# A nanobody against a VOC domain-containing protein

Target, a VOC domain-containing protein from the PVC group: MNVERVKYVIWANDMDRALNFYETVFDGEIAKRSEVISEVVVAGATIGIHGGGEGSVTWTGMTFQVADVVQGASEVKAAGGTLTREPQEEDGEPPHLAMCRDPEGNEFMLTRKRS

Starting nanobody, numbered sequentially along the chain: DVQLQESGGGLVQAGGSLRLSCAASGSINSFFSMGWWRQAPGKEREFVARILYDGSTALADSVKGRFTISIDSAENTLALQMNRLKPEDTAVYYCFAVDDDDYWGQGTQVTVSS

Predicted starting complex, target first:
């Protein structure tokens, strides 16, 4: 099978709010804007956003690897997201994980590469 | 290429019913989702209803209990049954379909008089 493209699709109740979140938090590039199926590119990956979401909390499996999970968690909150689990600090090690939710109810992880 | 054509719009008195249809040029079973948006004069477009390939539906709160969305595979059409119509339902109704891209009809006018 020759795969030409891969796209993850998540749901949005408010398309403009969803697009603003991924653009602001992840410096996402809006490659397609539509009321029913938009596309945002983050680090070469395409996130499709389907309109008509009902705001249900959904574990998406999306994982955004970043250098600083604490700073990333602050940016998620500042952009209208929430944390479902705060990053936990340990002596001598920065946090490796934050559990997040976008304004539409989509849950995802911020992670940090371990040394 | 996908073409969508709405029909069934018109003038109806408040409390009445209308049934919109949307015909697709390709097989209606080839889409992930189909549905309806509407736009009233001077207002932004508004989600009305959608149906997925597995038959699951969602409707805007303003139309729940009054509107029903369905697919007729034999006629290759999407339908919107609109009951207990109100003046605020007056709008142009647009059919949409989604596979990897979105496709839109030209719209059909629905006018609900008091």
């Amino acid at each position: 099978m020759n795969v030409e493209r891969v796209k993850y699709v998540i749901w949005a109740n408010d398309m403009d709010r969803a697009l603003n979140f991924y653009e602001t938090v992840f410096d996402g590039e809006i490659a397609k804007r539509s009321e029913v199926i938009s596309e945002v590119v983050v680090a070469g990956a395409t996130i499709g956003i389907h309109g008509g979401g009902e705001g249900s909390v959904t574990w998406t499996g999306m994982t955004f690897q970043v250098a600083d999970v604490v700073q990333g968690a602050s940016e998620v909150k500042a952009a209208g997201g929430t944390l479902t689990r705060e990053p936990q600090e340990e002596d001598g090690e920065p946090p490796h994980l934050a559990m997040c939710r976008d304004p539409e109810g989509n849950e995802f992880m911020l992670t940090r590469k371990r040394s | 290429d996908v073409q969508l054509q709405e029909s069934g719009g018109g003038l109806v008195q408040a409390g009445g019913s209308l049934r919109l249809s949307c015909a697709a040029s390709g097989s209606i079973n080839s889409f992930f989702s189909m549905g309806w948006w509407r736009q009233a004069p001077g207002k932004e477009r508004e989600f009305v209803a959608r149906i997925l390939y597995d038959g699951s539906t969602a409707l805007a709160d303003s139309v729940k209990g009054r509107f029903t969305i369905s697919i007729d595979s034999a006629e290759n059409t999407l339908a919107l049954q609109m009951n207990r119509l109100k003046p605020e339902d007056t709008a142009v109704y647009y059919c949409f379909a989604v596979d990897d891209d979105d496709y839109w009809g030209q719209g059909t006018q629905v006018t609900v008089s008091s």

All structures and binding changes described here are a model's predictions, not laboratory observations.

## CDR2 and CDR3

Q: What does tyrosine in place of Ala58, in the nanobody's CDR2, do?

A: It is predicted to improve binding. Alanine touches only target Glu54, whereas tyrosine also covers Gly52 and Gly53. Glycines leave their backbone exposed, which probably suits a flat ring. This design becomes the baseline, against which the next changes are judged.

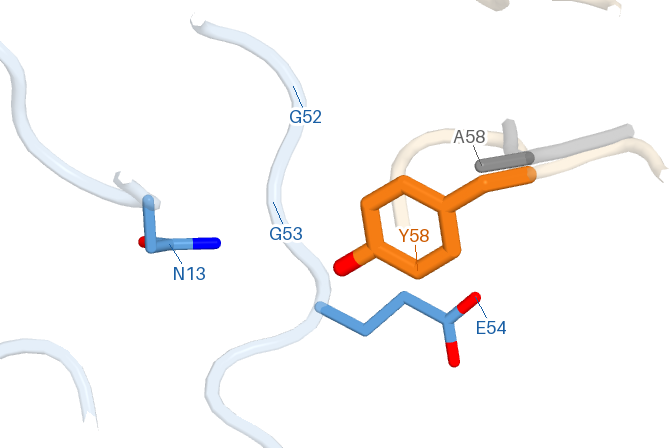
Tyrosine in place of Ala58 near target Gly52, Gly53 and Glu54, with the old side chain gray, the new one orange and the target blue. Each close-up shows one of several predicted models, with close polar atoms joined by dashes; the text counts only contacts that most of the models share.

Q: How does CDR3 fare with lysine in place of Phe96, tryptophan in place of Val98 and asparagine in place of Asp100?

A: The design is predicted to bind far worse. Phe96 and Val98 rest against target Val36, Val98 also meets Ile37, and Asp100 forms salt bridges with target Arg5 and Lys7. The model cannot place the altered nanobody reliably, and no single change can be blamed.

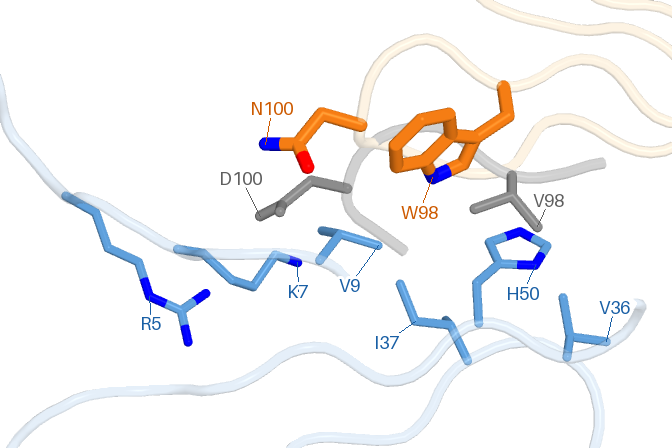
Asparagine in place of Asp100 and tryptophan in place of Val98, near target Arg5, Lys7, Val36 and Ile37.

Q: What about arginine in place of Asp102, also in CDR3?

A: This is expected to reduce affinity sharply. Asp102 pairs with target Lys32, hydrogen-bonds to Ser34 and lies against Val36 and Ile37. Arginine yields no dependable structure, plausibly because it brings a positive charge toward the lysine.

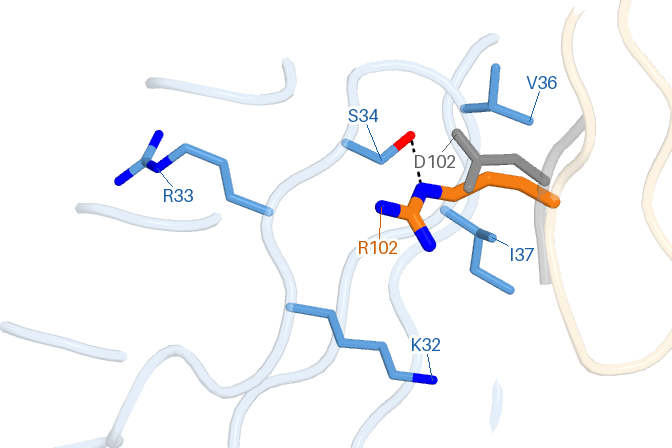
Arginine in place of Asp102, near target Lys32, Ser34, Val36 and Ile37.

## Across the CDR loops

Q: What follows from arginine in place of Ser33 in CDR1, arginine in place of Tyr58 and isoleucine in place of Val98?

A: The calculation strongly disfavors the combination. It alters Ser33's hydrogen-bonding partnership with target His50, the ring on the glycine loop and the valine beside target Val36 and Ile37. With the resulting complex uncertain, the cause stays unknown.

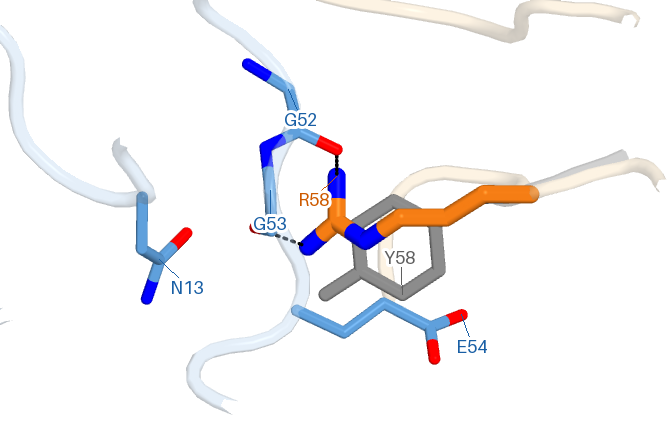
Arginine in place of Tyr58, near target Asn13, Gly52, Gly53 and Glu54.

Q: Suppose the nanobody has isoleucine in place of Phe32, glutamate in place of Ser33 and serine in place of Asp100?

A: Binding is predicted to be severely impaired. Gone are the CDR1 ring against target Trp11 and His50, the hydroxyl bonded to His50, and the charge facing Arg5 and Lys7. Any of these could matter, and no trustworthy arrangement emerges.

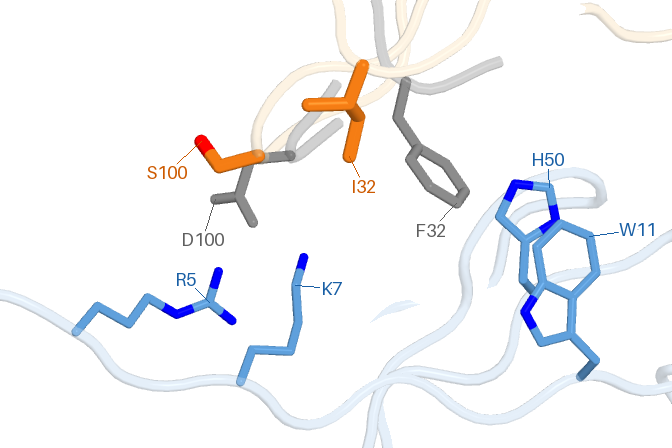
Serine in place of Asp100 and isoleucine in place of Phe32, near target Arg5, Lys7, Trp11 and His50.

Q: How about methionine in place of Leu52 in CDR2, valine in place of Tyr58 and serine in place of Asp101 in CDR3?

A: The set is predicted to be very harmful. In the baseline, Leu52 touches target Trp11 and Asp101 pairs with target Lys32. Losing that charge along with the tyrosine ring may be costly, but the model settles on no binding mode.

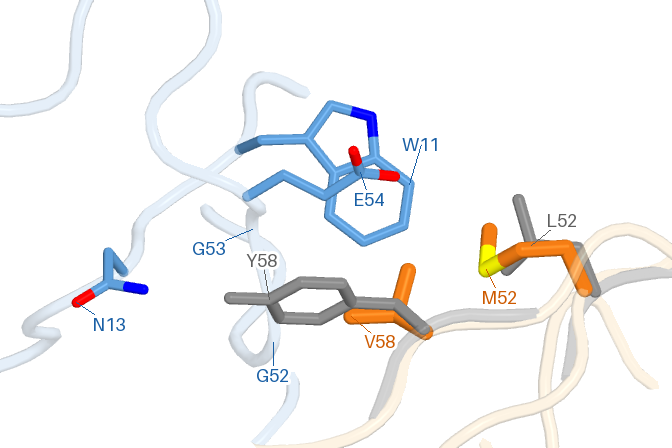
Valine in place of Tyr58 and methionine in place of Leu52, laid onto the baseline's pose near target Trp11 and Gly52 to Glu54.

Q: What happens with arginine in place of Thr57 in CDR2, tyrosine in place of Asp101 and phenylalanine in place of Asp102?

A: A large drop in affinity is expected. Thr57 only grazes target Glu54, but both aspartates pair with target Lys32, and uncharged rings cannot replace those salt bridges. That is a likely explanation, though the complex is too uncertain to confirm it.

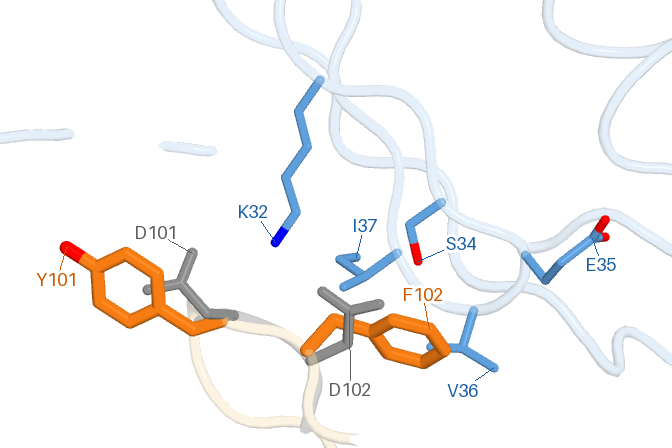
Phenylalanine in place of Asp102 and tyrosine in place of Asp101, laid onto the baseline's pose near target Lys32 and Ser34 to Ile37.

Q: And asparagine in place of Asp102, alone?

A: It is predicted to bind much worse, with no reliable placement on the target. Asparagine keeps aspartate's size and can still hydrogen-bond, so the missing negative charge beside target Lys32 is the probable cause.

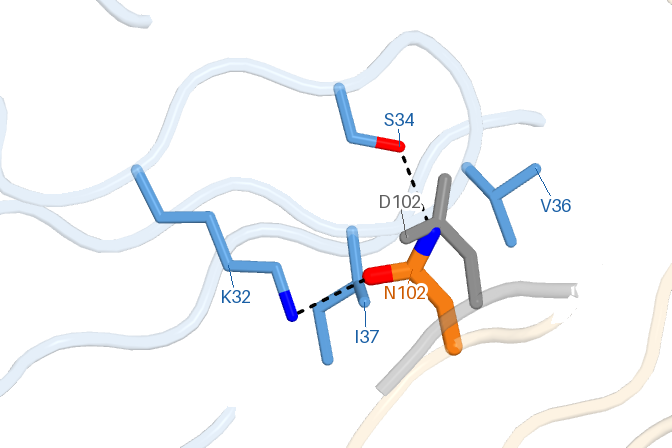
Asparagine in place of Asp102, near target Lys32, Ser34, Val36 and Ile37.

Q: What comes of tryptophan in place of Ser33, lysine in place of Leu52 and isoleucine in place of Phe96?

A: The calculation favors this design, which becomes the baseline. Trp33 keeps the hydrogen bond to target His50 and adds contact with Trp11, Val36 and Gly51. Lys52 still touches target Trp11, and Ile96 still touches Val36.

Nearby, the nanobody's Trp37 reaches target Gly51 and its Arg50 reaches Gly52, while Tyr58 leaves Gly52 and Val98 leaves Val36. The large new ring may fill space that serine left empty, but the credit belongs to the changes as a group.

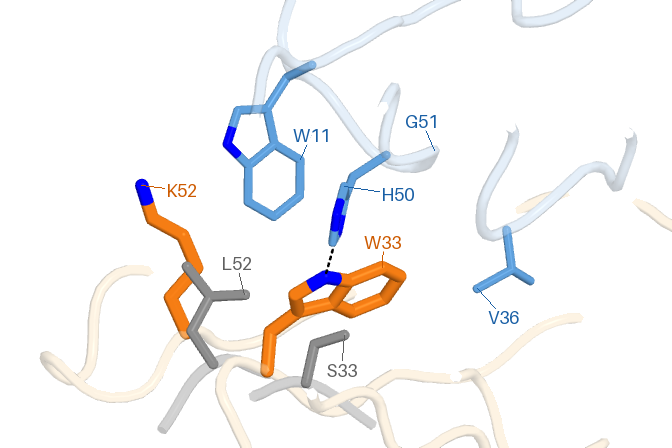
Tryptophan in place of Ser33 and lysine in place of Leu52, near target Trp11, Val36, His50 and Gly51.

## CDR3 and the target's lysines

Q: What does glutamate in place of Asp102 do?

A: It is expected to enhance affinity. In the current baseline, aspartate pairs with target Lys32 and touches Val36 and Ile37. Glutamate does the same and adds hydrogen bonds to Ser34 and the backbone of Ile37, probably thanks to its longer reach with the same charge.

Salt bridges from the nanobody's Asp101 to target Lys32, and from its Arg50 to target Glu54, disappear. Even so, Glu102 joins the baseline.

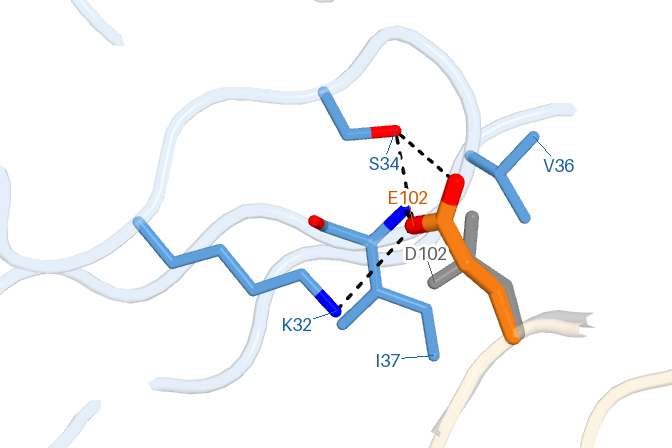
Glutamate in place of Asp102, near target Lys32, Ser34, Val36 and Ile37.

Q: What about glutamate in place of Asp100?

A: The change is predicted to be harmless, but no gain. Aspartate now pairs only with target Lys7. Glutamate also reaches Arg5 but approaches the target's negative Glu39, so attraction and repulsion may cancel. Asp100 stays.

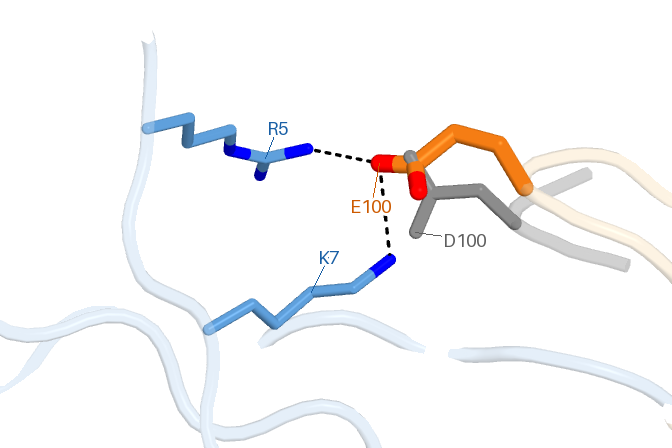
Glutamate in place of Asp100, near target Arg5 and Lys7.

## Position 58 and the glycine loop

Q: How does arginine in place of Tyr58 fare by itself?

A: It is predicted to impair binding. Tyrosine now hydrogen-bonds to target Asn13 and rests on Gly53 and Glu54. Arginine loses Asn13 but lies along Gly52 to Glu54 and bonds to both glycines' backbone, while the nanobody's Arg50 loses Gly52. The contacts alone do not clearly explain the result.

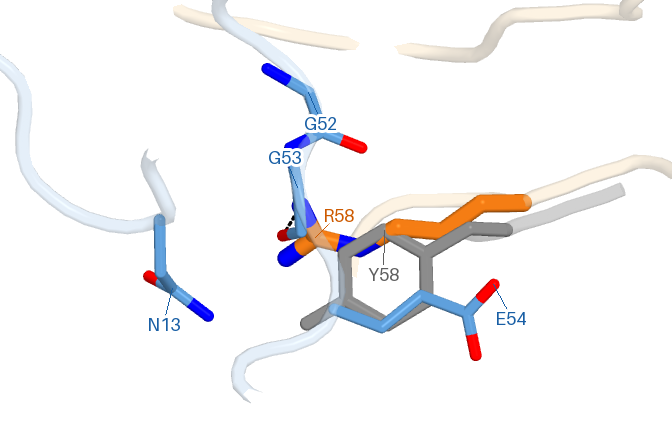
Arginine in place of Tyr58, near target Asn13, Gly52, Gly53 and Glu54.

Q: And leucine in place of Tyr58?

A: The calculation disfavors it. Leucine touches only target Glu54, giving up Gly53 and the bond to Asn13. A hydrophobic side chain alone seems insufficient here.

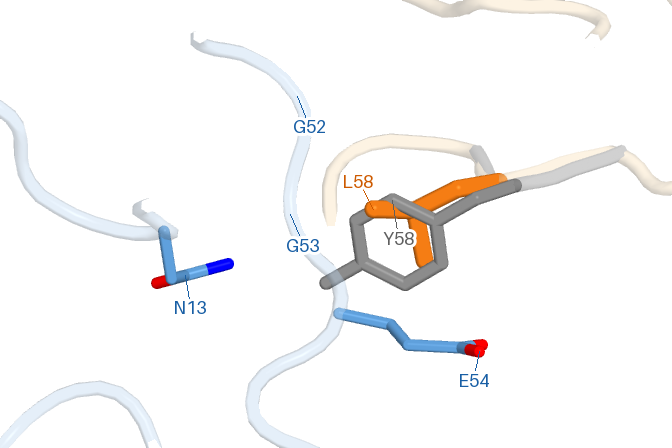
Leucine in place of Tyr58, near target Asn13, Gly52, Gly53 and Glu54.

Q: What about valine in place of Tyr58, threonine in place of Asp100 and asparagine in place of Asp101?

A: This design is predicted to bind worse. Valine keeps only target Glu54, threonine merely brushes target Lys7 and Ile37, and position 101 remains marginal. The nanobody's Arg50 gains contact with target Trp11. The leucine result makes the lost tyrosine a suspect, without proving it responsible.

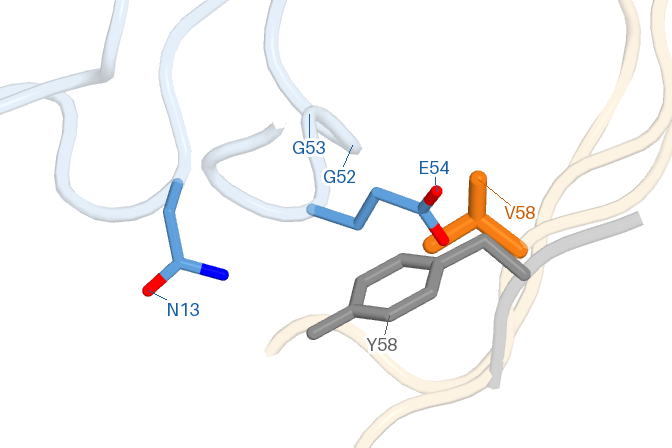
Valine in place of Tyr58, near target Asn13, Gly52, Gly53 and Glu54.

## The middle of CDR3

Q: What does leucine in place of Asp100 do?

A: Predicted affinity is about unchanged. The salt bridge to target Lys7 goes, but leucine lies against Arg5 and Lys7 and makes a backbone hydrogen bond to Lys7. The nanobody's Asp101 also pairs with Arg5, perhaps compensating. The baseline stands.

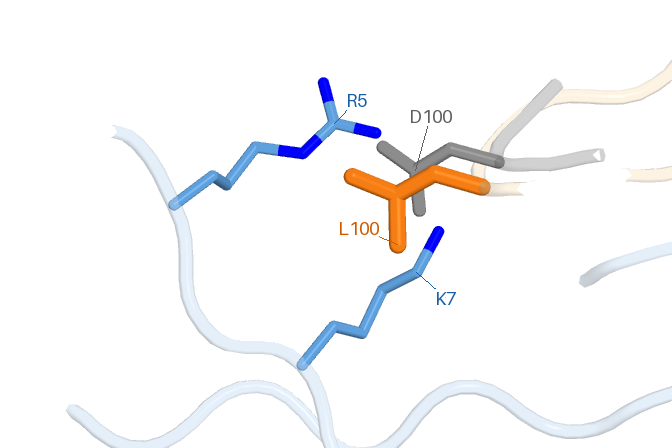
Leucine in place of Asp100, near target Arg5 and Lys7.

Q: Suppose we have asparagine in place of Phe32, phenylalanine in place of Val98 and proline in place of Asp99?

A: Together they are predicted to be very harmful, leaving no credible complex. Phe32's ring no longer covers target Trp11 and His50, and a bulkier residue replaces the valine beside target Ile37. Asp99 has no stable contact, but proline could distort CDR3. These possibilities cannot be separated.

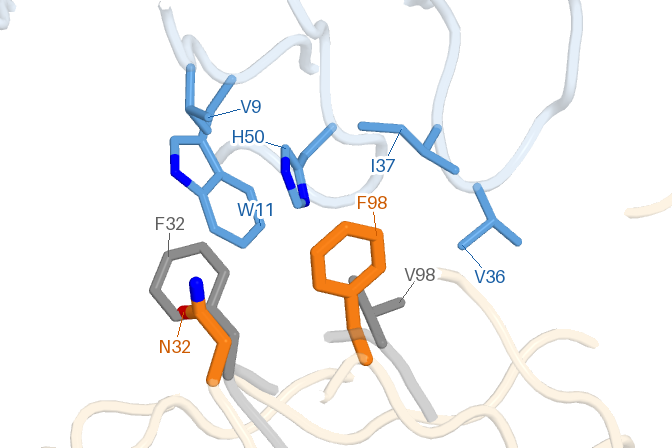
Phenylalanine in place of Val98 and asparagine in place of Phe32, near target Trp11, Val36, Ile37 and His50.

Q: How about glutamate in place of Asp99?

A: The calculation is indifferent to it. Neither acid holds a lasting contact with the target. The nanobody's Phe32 picks up target Val9 without evident benefit, and Asp99 stays.

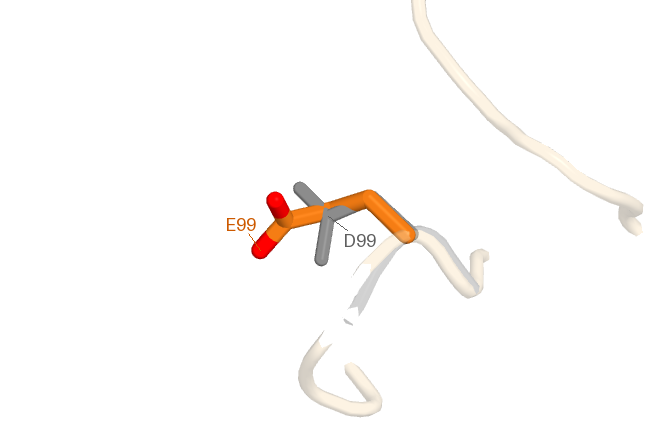
Glutamate in place of Asp99, with no target residue close enough to draw.

Q: What of asparagine in place of Asp101, alone?

A: It is predicted to be harmless and is not adopted. Both residues only skim target Ile37. With Glu102 pairing with target Lys32, this charge appears dispensable.

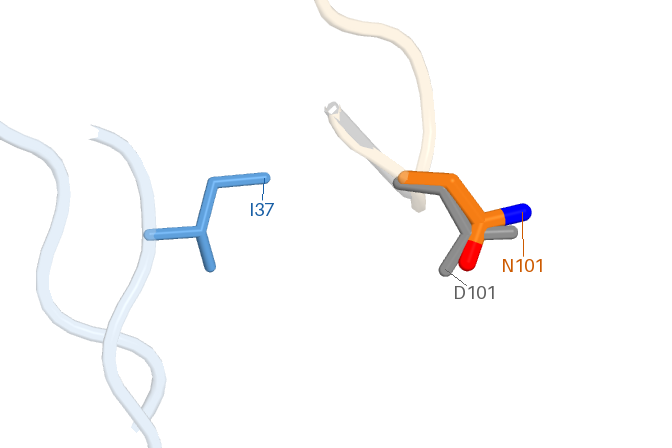
Asparagine in place of Asp101, near target Ile37.

Q: And leucine in place of Asp99?

A: Affinity is expected to stay about level, so the baseline is kept. Leucine likewise finds no regular partner on the target. Elsewhere, the nanobody's Phe32 gains target Val9 and its Asp100 loses the salt bridge to target Lys7.

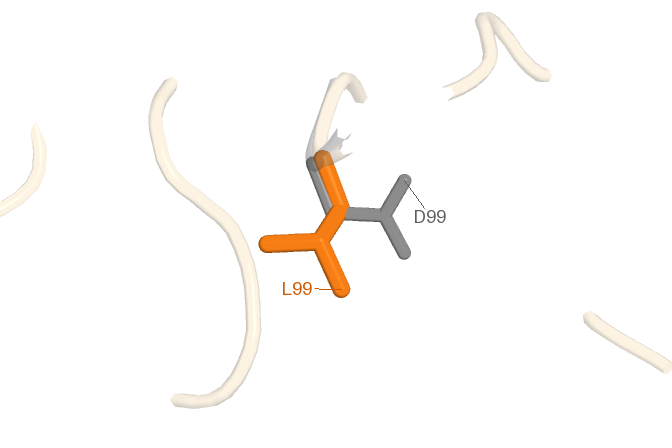
Leucine in place of Asp99, with no target residue close enough to draw.

## What this target wants from a binder

The best design carries Trp33, Lys52, Tyr58, Ile96 and Glu102. It is predicted to bind far better than the starting nanobody, though its modelled interface is only moderately certain.

Final sequence: DVQLQESGGGLVQAGGSLRLSCAASGSINSFFWMGWWRQAPGKEREFVARIKYDGSTYLADSVKGRFTISIDSAENTLALQMNRLKPEDTAVYYCIAVDDDEYWGQGTQVTVSS

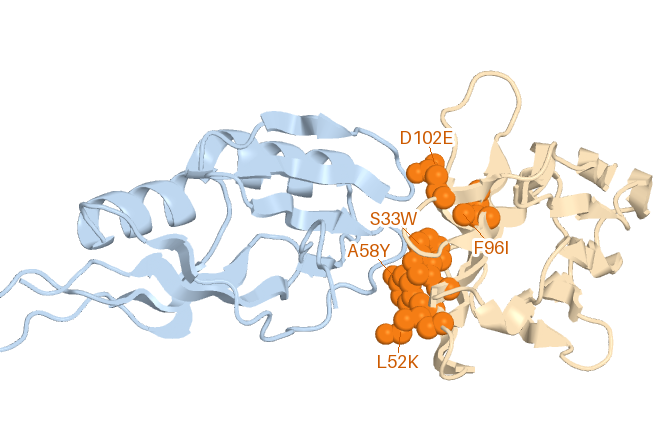
The final complex, with the target pale blue, the nanobody pale orange and the side chains that differ from the start as orange spheres.

The predictions favor an acid at nanobody position 102, preferably glutamate, to meet target Lys32, Ser34 and the Ile37 backbone. At 58 they favor tyrosine, which spans the glycine loop and bonds to target Asn13.

The favored design also sets aromatic Phe32 and Trp33 against target Trp11 and His50, and hydrophobic Ile96 and Val98 against target Val36 and Ile37, although none was tested alone. Framework Trp37, Arg45 and Trp104 meet target Glu35, and Phe47 meets Gly52, but these were never varied.

In this design, positions 99 to 101 tolerate the single changes tried, without predicted gain. The calculations argue against a neutral or positive residue at 102, and against arginine or small aliphatic residues at 58. Combinations that replace Phe32 or enlarge Val98 also call for caution, since each is strongly disfavored.